Q: The target is the ribonuclease P protein component from Candidatus Yanofskybacteria: MALPVSHRLQKELDFKNTLKTGRTVRGDFLFLKFLPKTGISRFGISVTMKVSKKATVRNRIRRILSEIIRINVLPKVGGYDTVVVVIRNGLQDIGRMEQDLVRAFQQAGII

The starting binder is: SSNVILILIVPAYIELLVHMPRPEKEEEDLQILRELLEGVVRPEDVIEDIKFAESLEPKSEEQKRVKEKIIEIAKERLKKLQ

Structure prediction before any mutation:
């Protein structure tokens, strides 16, 4: 269900480097920051408090996006660190949020 | 930890707005910036956001106009913190 630990971008420094120096692709609910790297791809998901002040809602969005990445992105990708920054609540239309994320990865050339 | 991530997200979003403006959704996009900045509580962090925005080089009149609006918004936030 969740991303394997080896594909998670968890260290603060790695998040910071990706956000500061990564290339950008824009979606409706989110944007991507991404950097090429050697080795396997890793992913981080940041859901801003602007989306919801409720941690349970933010965690639900993280889980949904993690699953979308695991199913649709991970099998097709190598060599990128990516941070997904969520700026709008997509829970009212999960299908649109999923399409938005997948299209953003396609536009980045990651898949 | 959470405030560190927001400090990094604001300049990333500023760069997005300047380089990929959406004229038909400009006010919506700028309002998101205002809301993100409300989470930035240290004046020195807002000062760094202003400096970063000023360093961006617009390639069109539209990008220049959006850059100017972003700087105005960030300066307004800075005034509220001082």
């Amino acid at each position: 269900m969740a991303l394997p630990v080896s594909h998670r971008l968890q260290k603060e420094l790695d998040f910071k480097n990706t956000l500061k120096t990564g290339r950008t692709v824009r979606g409706d609910f989110l944007f991507l920051k991404f950097l090429p790297k050697t080795g396997i791809s890793r992913f981080g998901i940041s859901v801003t408090m602007k989306v919801s002040k409720k941690a349970t809602v933010r965690n639900r969005i993280r889980r949904i996006l993690s699953e979308i990445i695991r199913i649709n992105v991970l099998p097709k990708v190598g060599g990128y660190d990516t941070v997904v920054v969520v700026i709008r609540n997509g829970l009212q239309d999960i299908g649109r949020m999923e399409q938005d994320l997948v299209r953003a990865f396609q536009q980045a050339g990651i898949i | 930890s959470s405030n560190v991530i927001l400090i990094l997200i604001v300049p990333a979003y500023i760069e997005l707005l300047v380089h990929m403006p959406r004229p038909e959704k400009e006010e919506e996009d700028l309002q998101i910036l205002r809301e993100l900045l409300e989470g930035v509580v240290r004046p020195e962090d807002v000062i760094e956001d202003i400096k970063f925005a000023e360093s961006l080089e617009p390639k069109s009149e539209e990008q220049k106009r959006v850059k100017e609006k972003i700087i105005e918004i960030a300066k307004e936030r800075l005034k509220k913190l001082q």

A: All structures and binding outcomes here are computed, not measured.

Q: The first step is G39F, in binder helix 2, where glycine has no lasting target contact. How is it predicted to fare against the start?

A: Better, so it becomes the template, the best design so far. F39 rests against the target's M49, K50 and K53. Its ring probably covers the methionine and the greasy lysine stems, which glycine cannot reach.

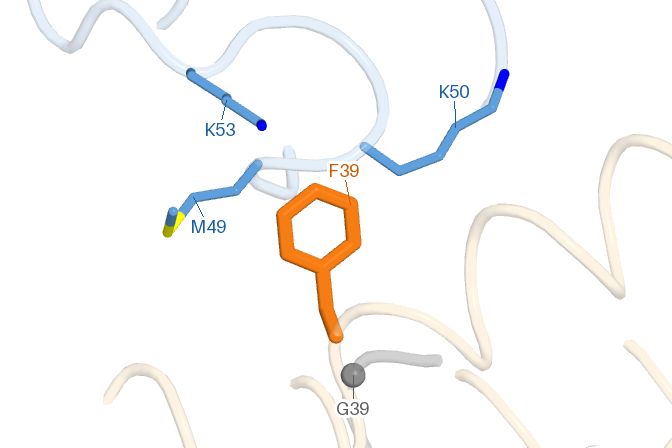
G39F beside target M49, K50 and K53, with the old side chain gray, the new one orange and target residues blue. Dashes in these pictures mark polar contacts in a single prediction; the discussion ignores those that don't recur across predictions.

Q: P43, in helix 3, sits clear of the target. Is P43K predicted to bind worse?

A: No, about equally, and the template stays. Lysine makes no lasting contact either.

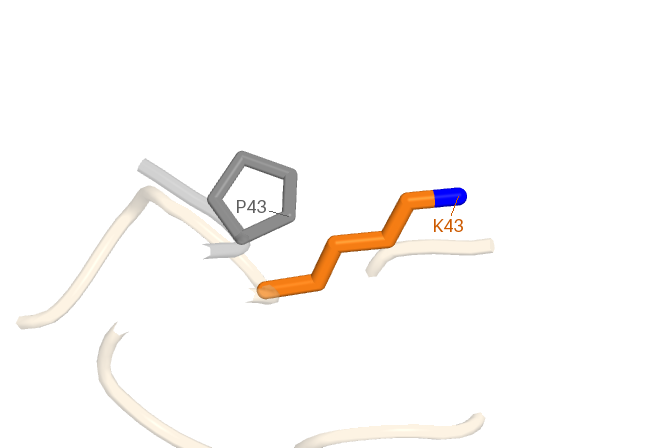
P43K, with no target residue near enough to draw.

Q: V4, in helix 1, grazes target E12, while F39 covers target M49, K50 and K53. Does V4A/F39V bind more tightly in the predictions?

A: No, far less tightly. A4 skims target E12 and K16, and V39 loses the ring's contacts. Valine is probably too short, though both replacements may contribute.

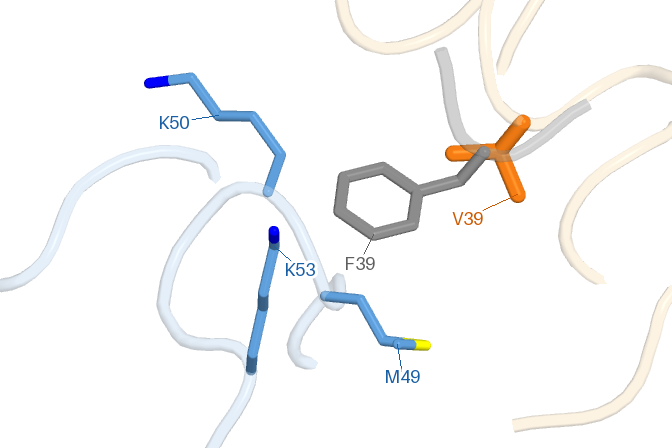
F39V beside target M49, K50 and K53.

Q: I9 meets target T48 and V85, R22 lies against R26, K25 brushes D28, and L36 touches K50. What would you expect from I9V/R22L/K25Y/L36I?

A: Expect much weaker binding. The model cannot place this binder reliably, so contacts offer no explanation.

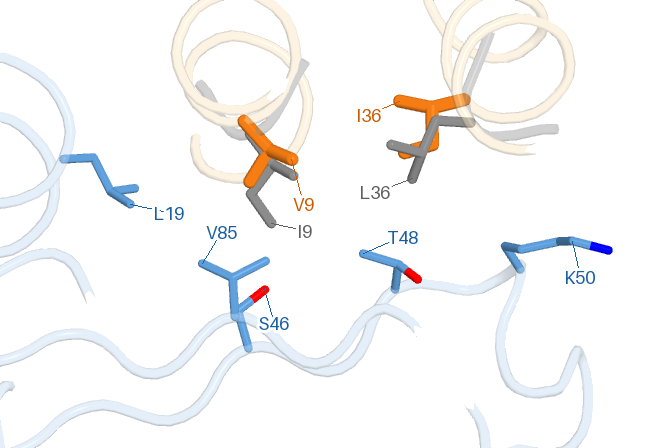
I9V and L36I with target L19, S46, T48, K50 and V85.

Q: L8 touches target K16 and L19. Around target R26, L17 is marginal, R22 lies alongside and D29 forms a salt bridge. Tell me what L8Q/L17Q/R22Y/D29Q does to predicted affinity.

A: It lowers it sharply, leaving no dependable binding arrangement. Removing D29's charge may matter, but that replacement is not isolated.

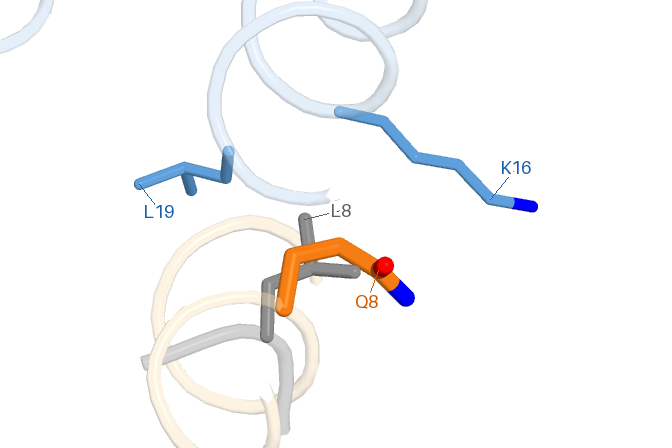
L8Q beside target K16 and L19.

Q: Back to V4, at the edge of target E12, and F39, on the target's M49 patch. How does V4I/F39E fare in the model?

A: Far worse. I4 contacts target E12 more fully, but E39 keeps only M49. Despite the nearby lysines, this patch seems to prefer a broad nonpolar face to an opposite charge.

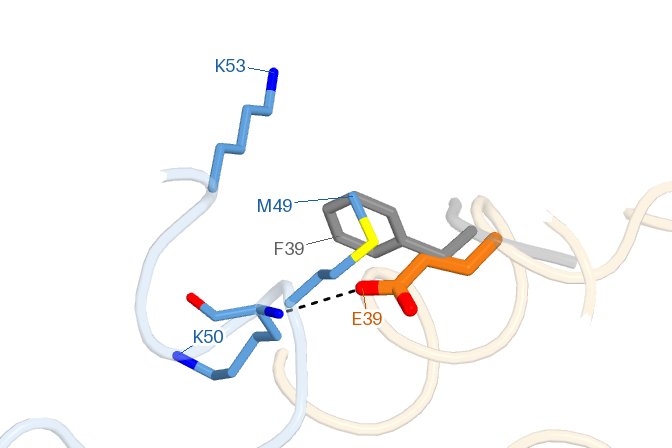
F39E beside target M49, K50 and K53.

Q: Y13 touches target F31 and I87, and L16 touches R26 and F31. D29 and E35 form salt bridges with target R26 and K50. Is Y13L/L16K/D29S/E35Q predicted to bind worse?

A: Yes, far worse. The binder sits differently, and none of the new residues holds a contact. Losing hydrophobic packing and charge pairing together is a plausible cause.

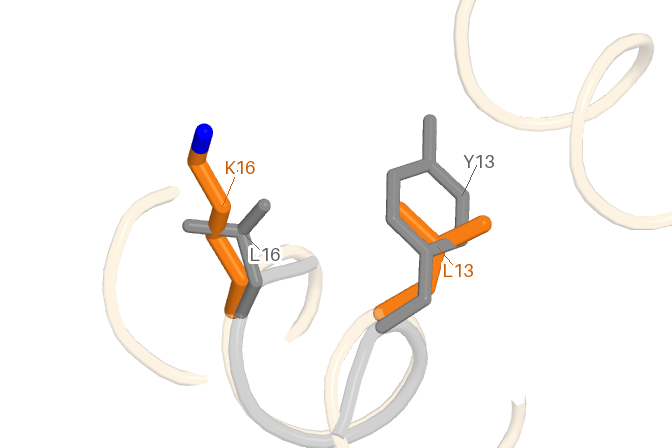
L16K and Y13L, with the old binder overlaid on the new pose and no target residue near enough to draw.

Q: L8 lies on target K16 and L19, and L36 on K50. Loop residue M20 touches target R26 and makes a backbone hydrogen bond to it, while P43 is free. Does L8N/M20Q/L36M/P43K bind more tightly in the predictions?

A: Yes, more tightly, and it becomes the template. Q20 keeps that bond and adds one to the backbone of target T24, while flexible M36 reaches I87 as well as K50. N8 and K43 hold no contact, but the binder shifts, bringing its I7 against target F15 and K16. The added contacts may explain the gain, though no single replacement can be credited.

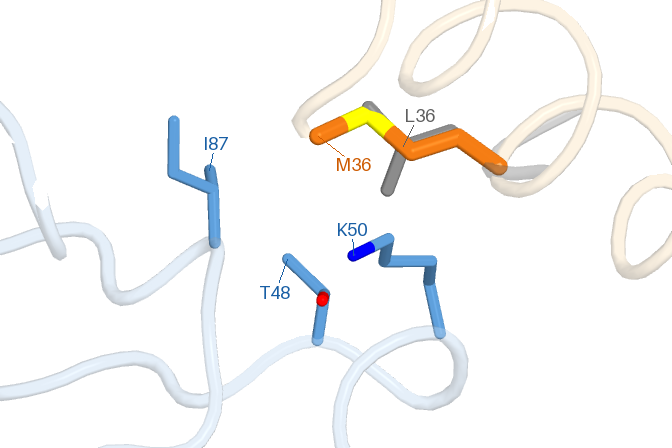
L36M beside target T48, K50 and I87.

Q: R65, in helix 4, is away from the interface. What would you expect from R65E?

A: Expect roughly unchanged binding, so the template stands. E65 also stays clear of the target, although binder M36 loses contact with target K50.

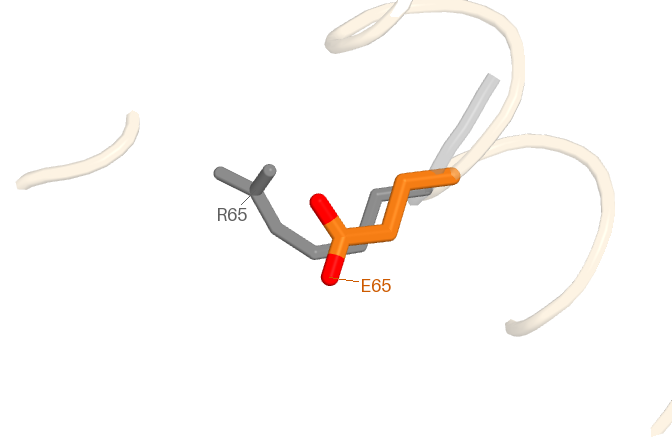
R65E, with no target residue near enough to draw.

Q: L16, in helix 1, nestles against target R26 and F31. Tell me what L16H does to predicted affinity.

A: It lowers it greatly, and the binder's placement becomes uncertain. Polar histidine probably cannot replace leucine's hydrophobic fit against the phenylalanine ring and arginine stem.

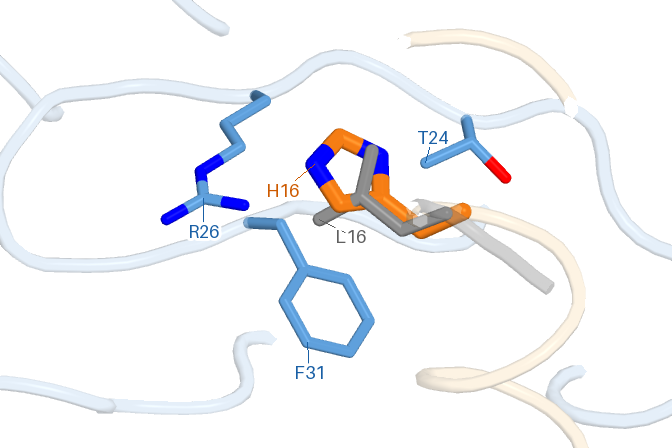
L16H beside target T24, R26 and F31.

Q: N3 skims target R8 and Q10, and F39 still covers M49, K50 and K53. How is N3I/F39D predicted to fare?

A: Far worse. I3 holds no contact, and D39 retains only target M49. Binder Q20 also loses its backbone bond to target R26, and M36 its contact with K50. The missing ring is again the likely cause.

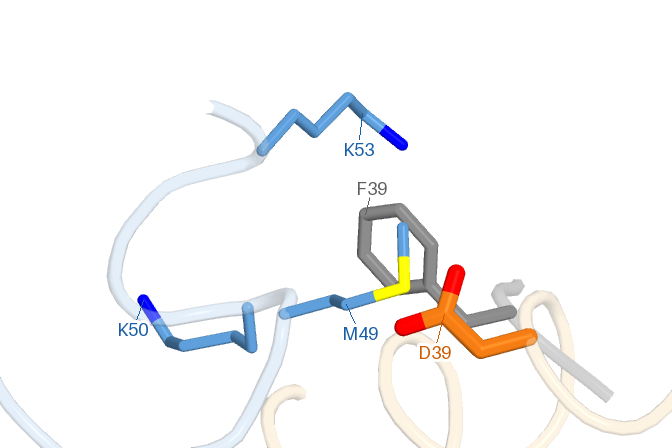
F39D beside target M49, K50 and K53.

Q: Neither P11, in helix 1, nor V41, in a loop, engages the target. Is P11K/V41K predicted to bind worse?

A: No, better, and it is the new template. Neither lysine holds a contact, but the binder shifts: its V4, N8 and I32 gain target E12, L19 and R88 respectively, while its I7 leaves F15 and K16. Removing proline may regularize helix 1, though the replacements are not separated.

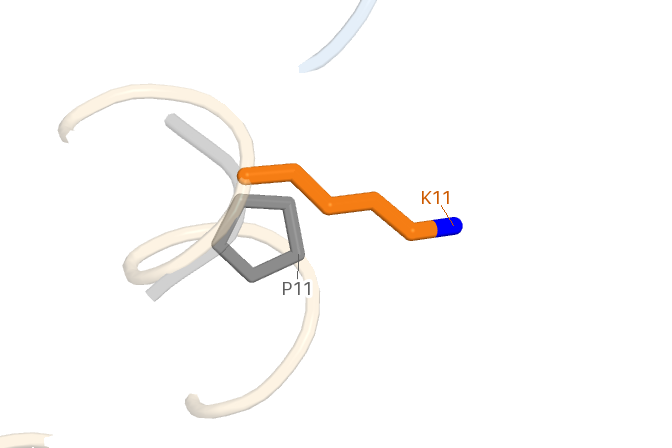
P11K, with no target residue near enough to draw.

Q: L17 grazes target R26, and M36 touches target K50 and I87. Does L17Q/M36W bind more tightly in the predictions?

A: No, about as tightly, so the template stays. Q17 hydrogen-bonds to target R26, and W36 to T48 while lying against K50, V85 and I87. Binder I32 trades target R88 for I87, and I9 loses T48. Gains and losses may cancel.

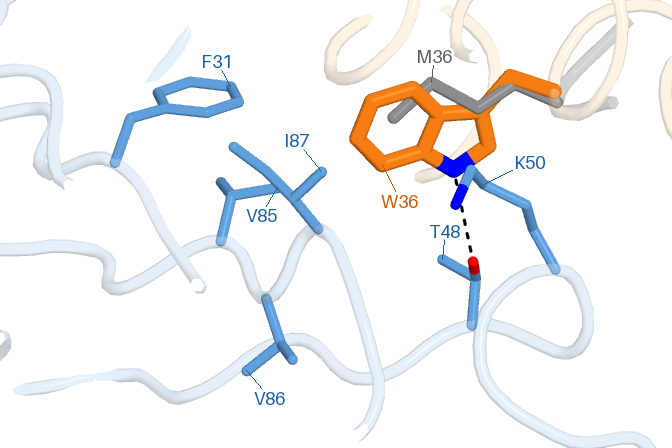
M36W among target F31, T48, K50, V85, V86 and I87.

Q: R22 lies against target R26 despite their like charges, and F39 covers the target's M49 patch. What would you expect from R22K/F39W?

A: Expect roughly unchanged binding, with the template kept. Both new residues preserve the old contacts, suggesting that another aromatic ring serves at 39. Binder Q20 regains its bond to target T24, while K25 nears the similarly charged target R88.

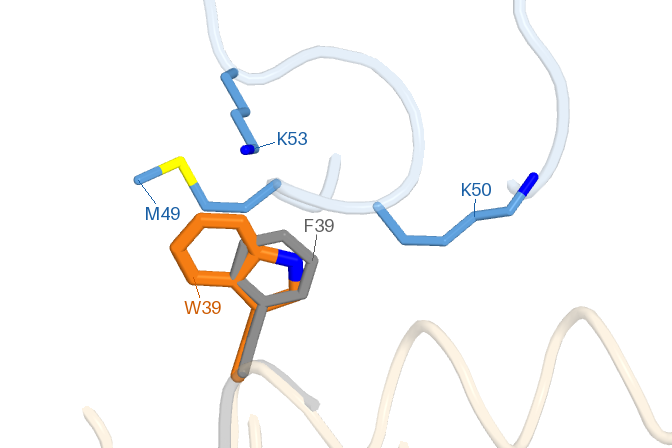
F39W beside target M49, K50 and K53.

Q: S1 and L17 brush target E12 and R26 respectively, Y13 rests on F31 and I87, and Q20 makes its backbone bond to R26. Tell me what S1A/Y13K/L17F/Q20R does to predicted affinity.

A: It lowers it steeply, with no reliable placement. Lysine at 13 probably suits that hydrophobic surface poorly, but the other replacements could share the blame.

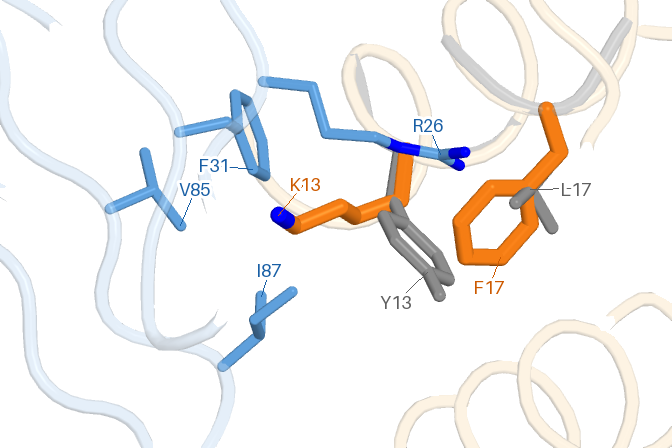
Y13K and L17F overlaid on the earlier design's pose, with target R26, F31, V85 and I87.

Q: A12 sits against target F31, and R22 beside target R26. How does A12I/R22Q fare in the model?

A: Far worse. I12 touches target L19, F31 and K33, and Q22 stays against R26. Binder V4 moves from target E12 to K16, I5 loses E12, and N8 loses L19. Binder K25 pairs with target D28 but nears R88. Bulkier isoleucine may displace helix 1, though R22Q could contribute.

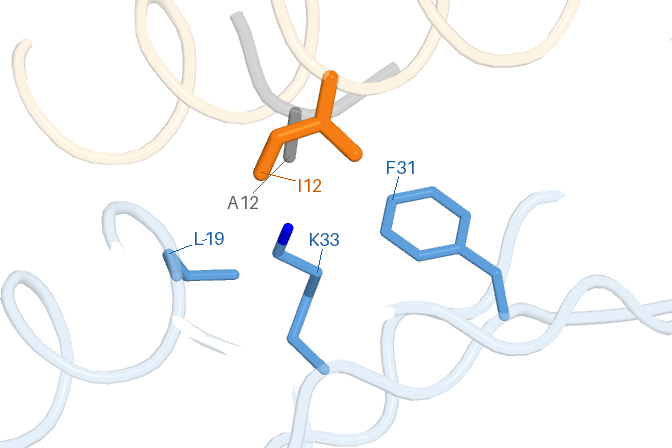
A12I beside target L19, F31 and K33.

Q: Which design is best overall?

A: The template carrying L8N/P11K/M20Q/L36M/G39F/V41K/P43K, which is predicted to bind far better than the start, with a confidently modelled interface: SSNVILINIVKAYIELLVHQPRPEKEEEDLQILREMLEFVKRKEDVIEDIKFAESLEPKSEEQKRVKEKIIEIAKERLKKLQ

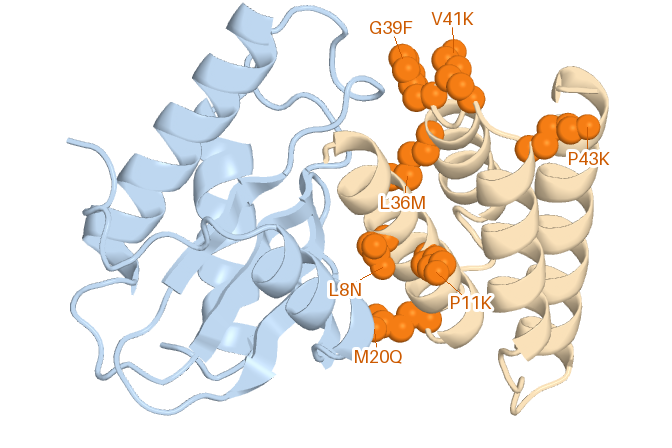
The final complex, with the target pale blue, the binder pale orange and side chains that differ from the start as orange spheres.

Q: What does this target want from a binder?

A: The predictions favor a hydrophobic face on binder helix 1: I5 on target F15, I9 on L19, T48 and V85, and A12, Y13 and L16 around F31. On helix 2, they favor long nonpolar side chains at 32 and 36, against target K50 and I87 or R88, and an aromatic ring at 39 over M49, K50 and K53.

Around this core, acidic binder residues pair with target bases: E15 with K33, E28 with R88, D29 with R26 and E35 with K50. Binder Q20 adds a backbone hydrogen bond to target R26.

The clearest things to avoid are histidine at binder position 16 and glycine at 39. Judging from combined replacements, the predictions also disfavor valine or acids at 39, bulk at 12, losing the ring at 13 and neutralizing D29 or E35.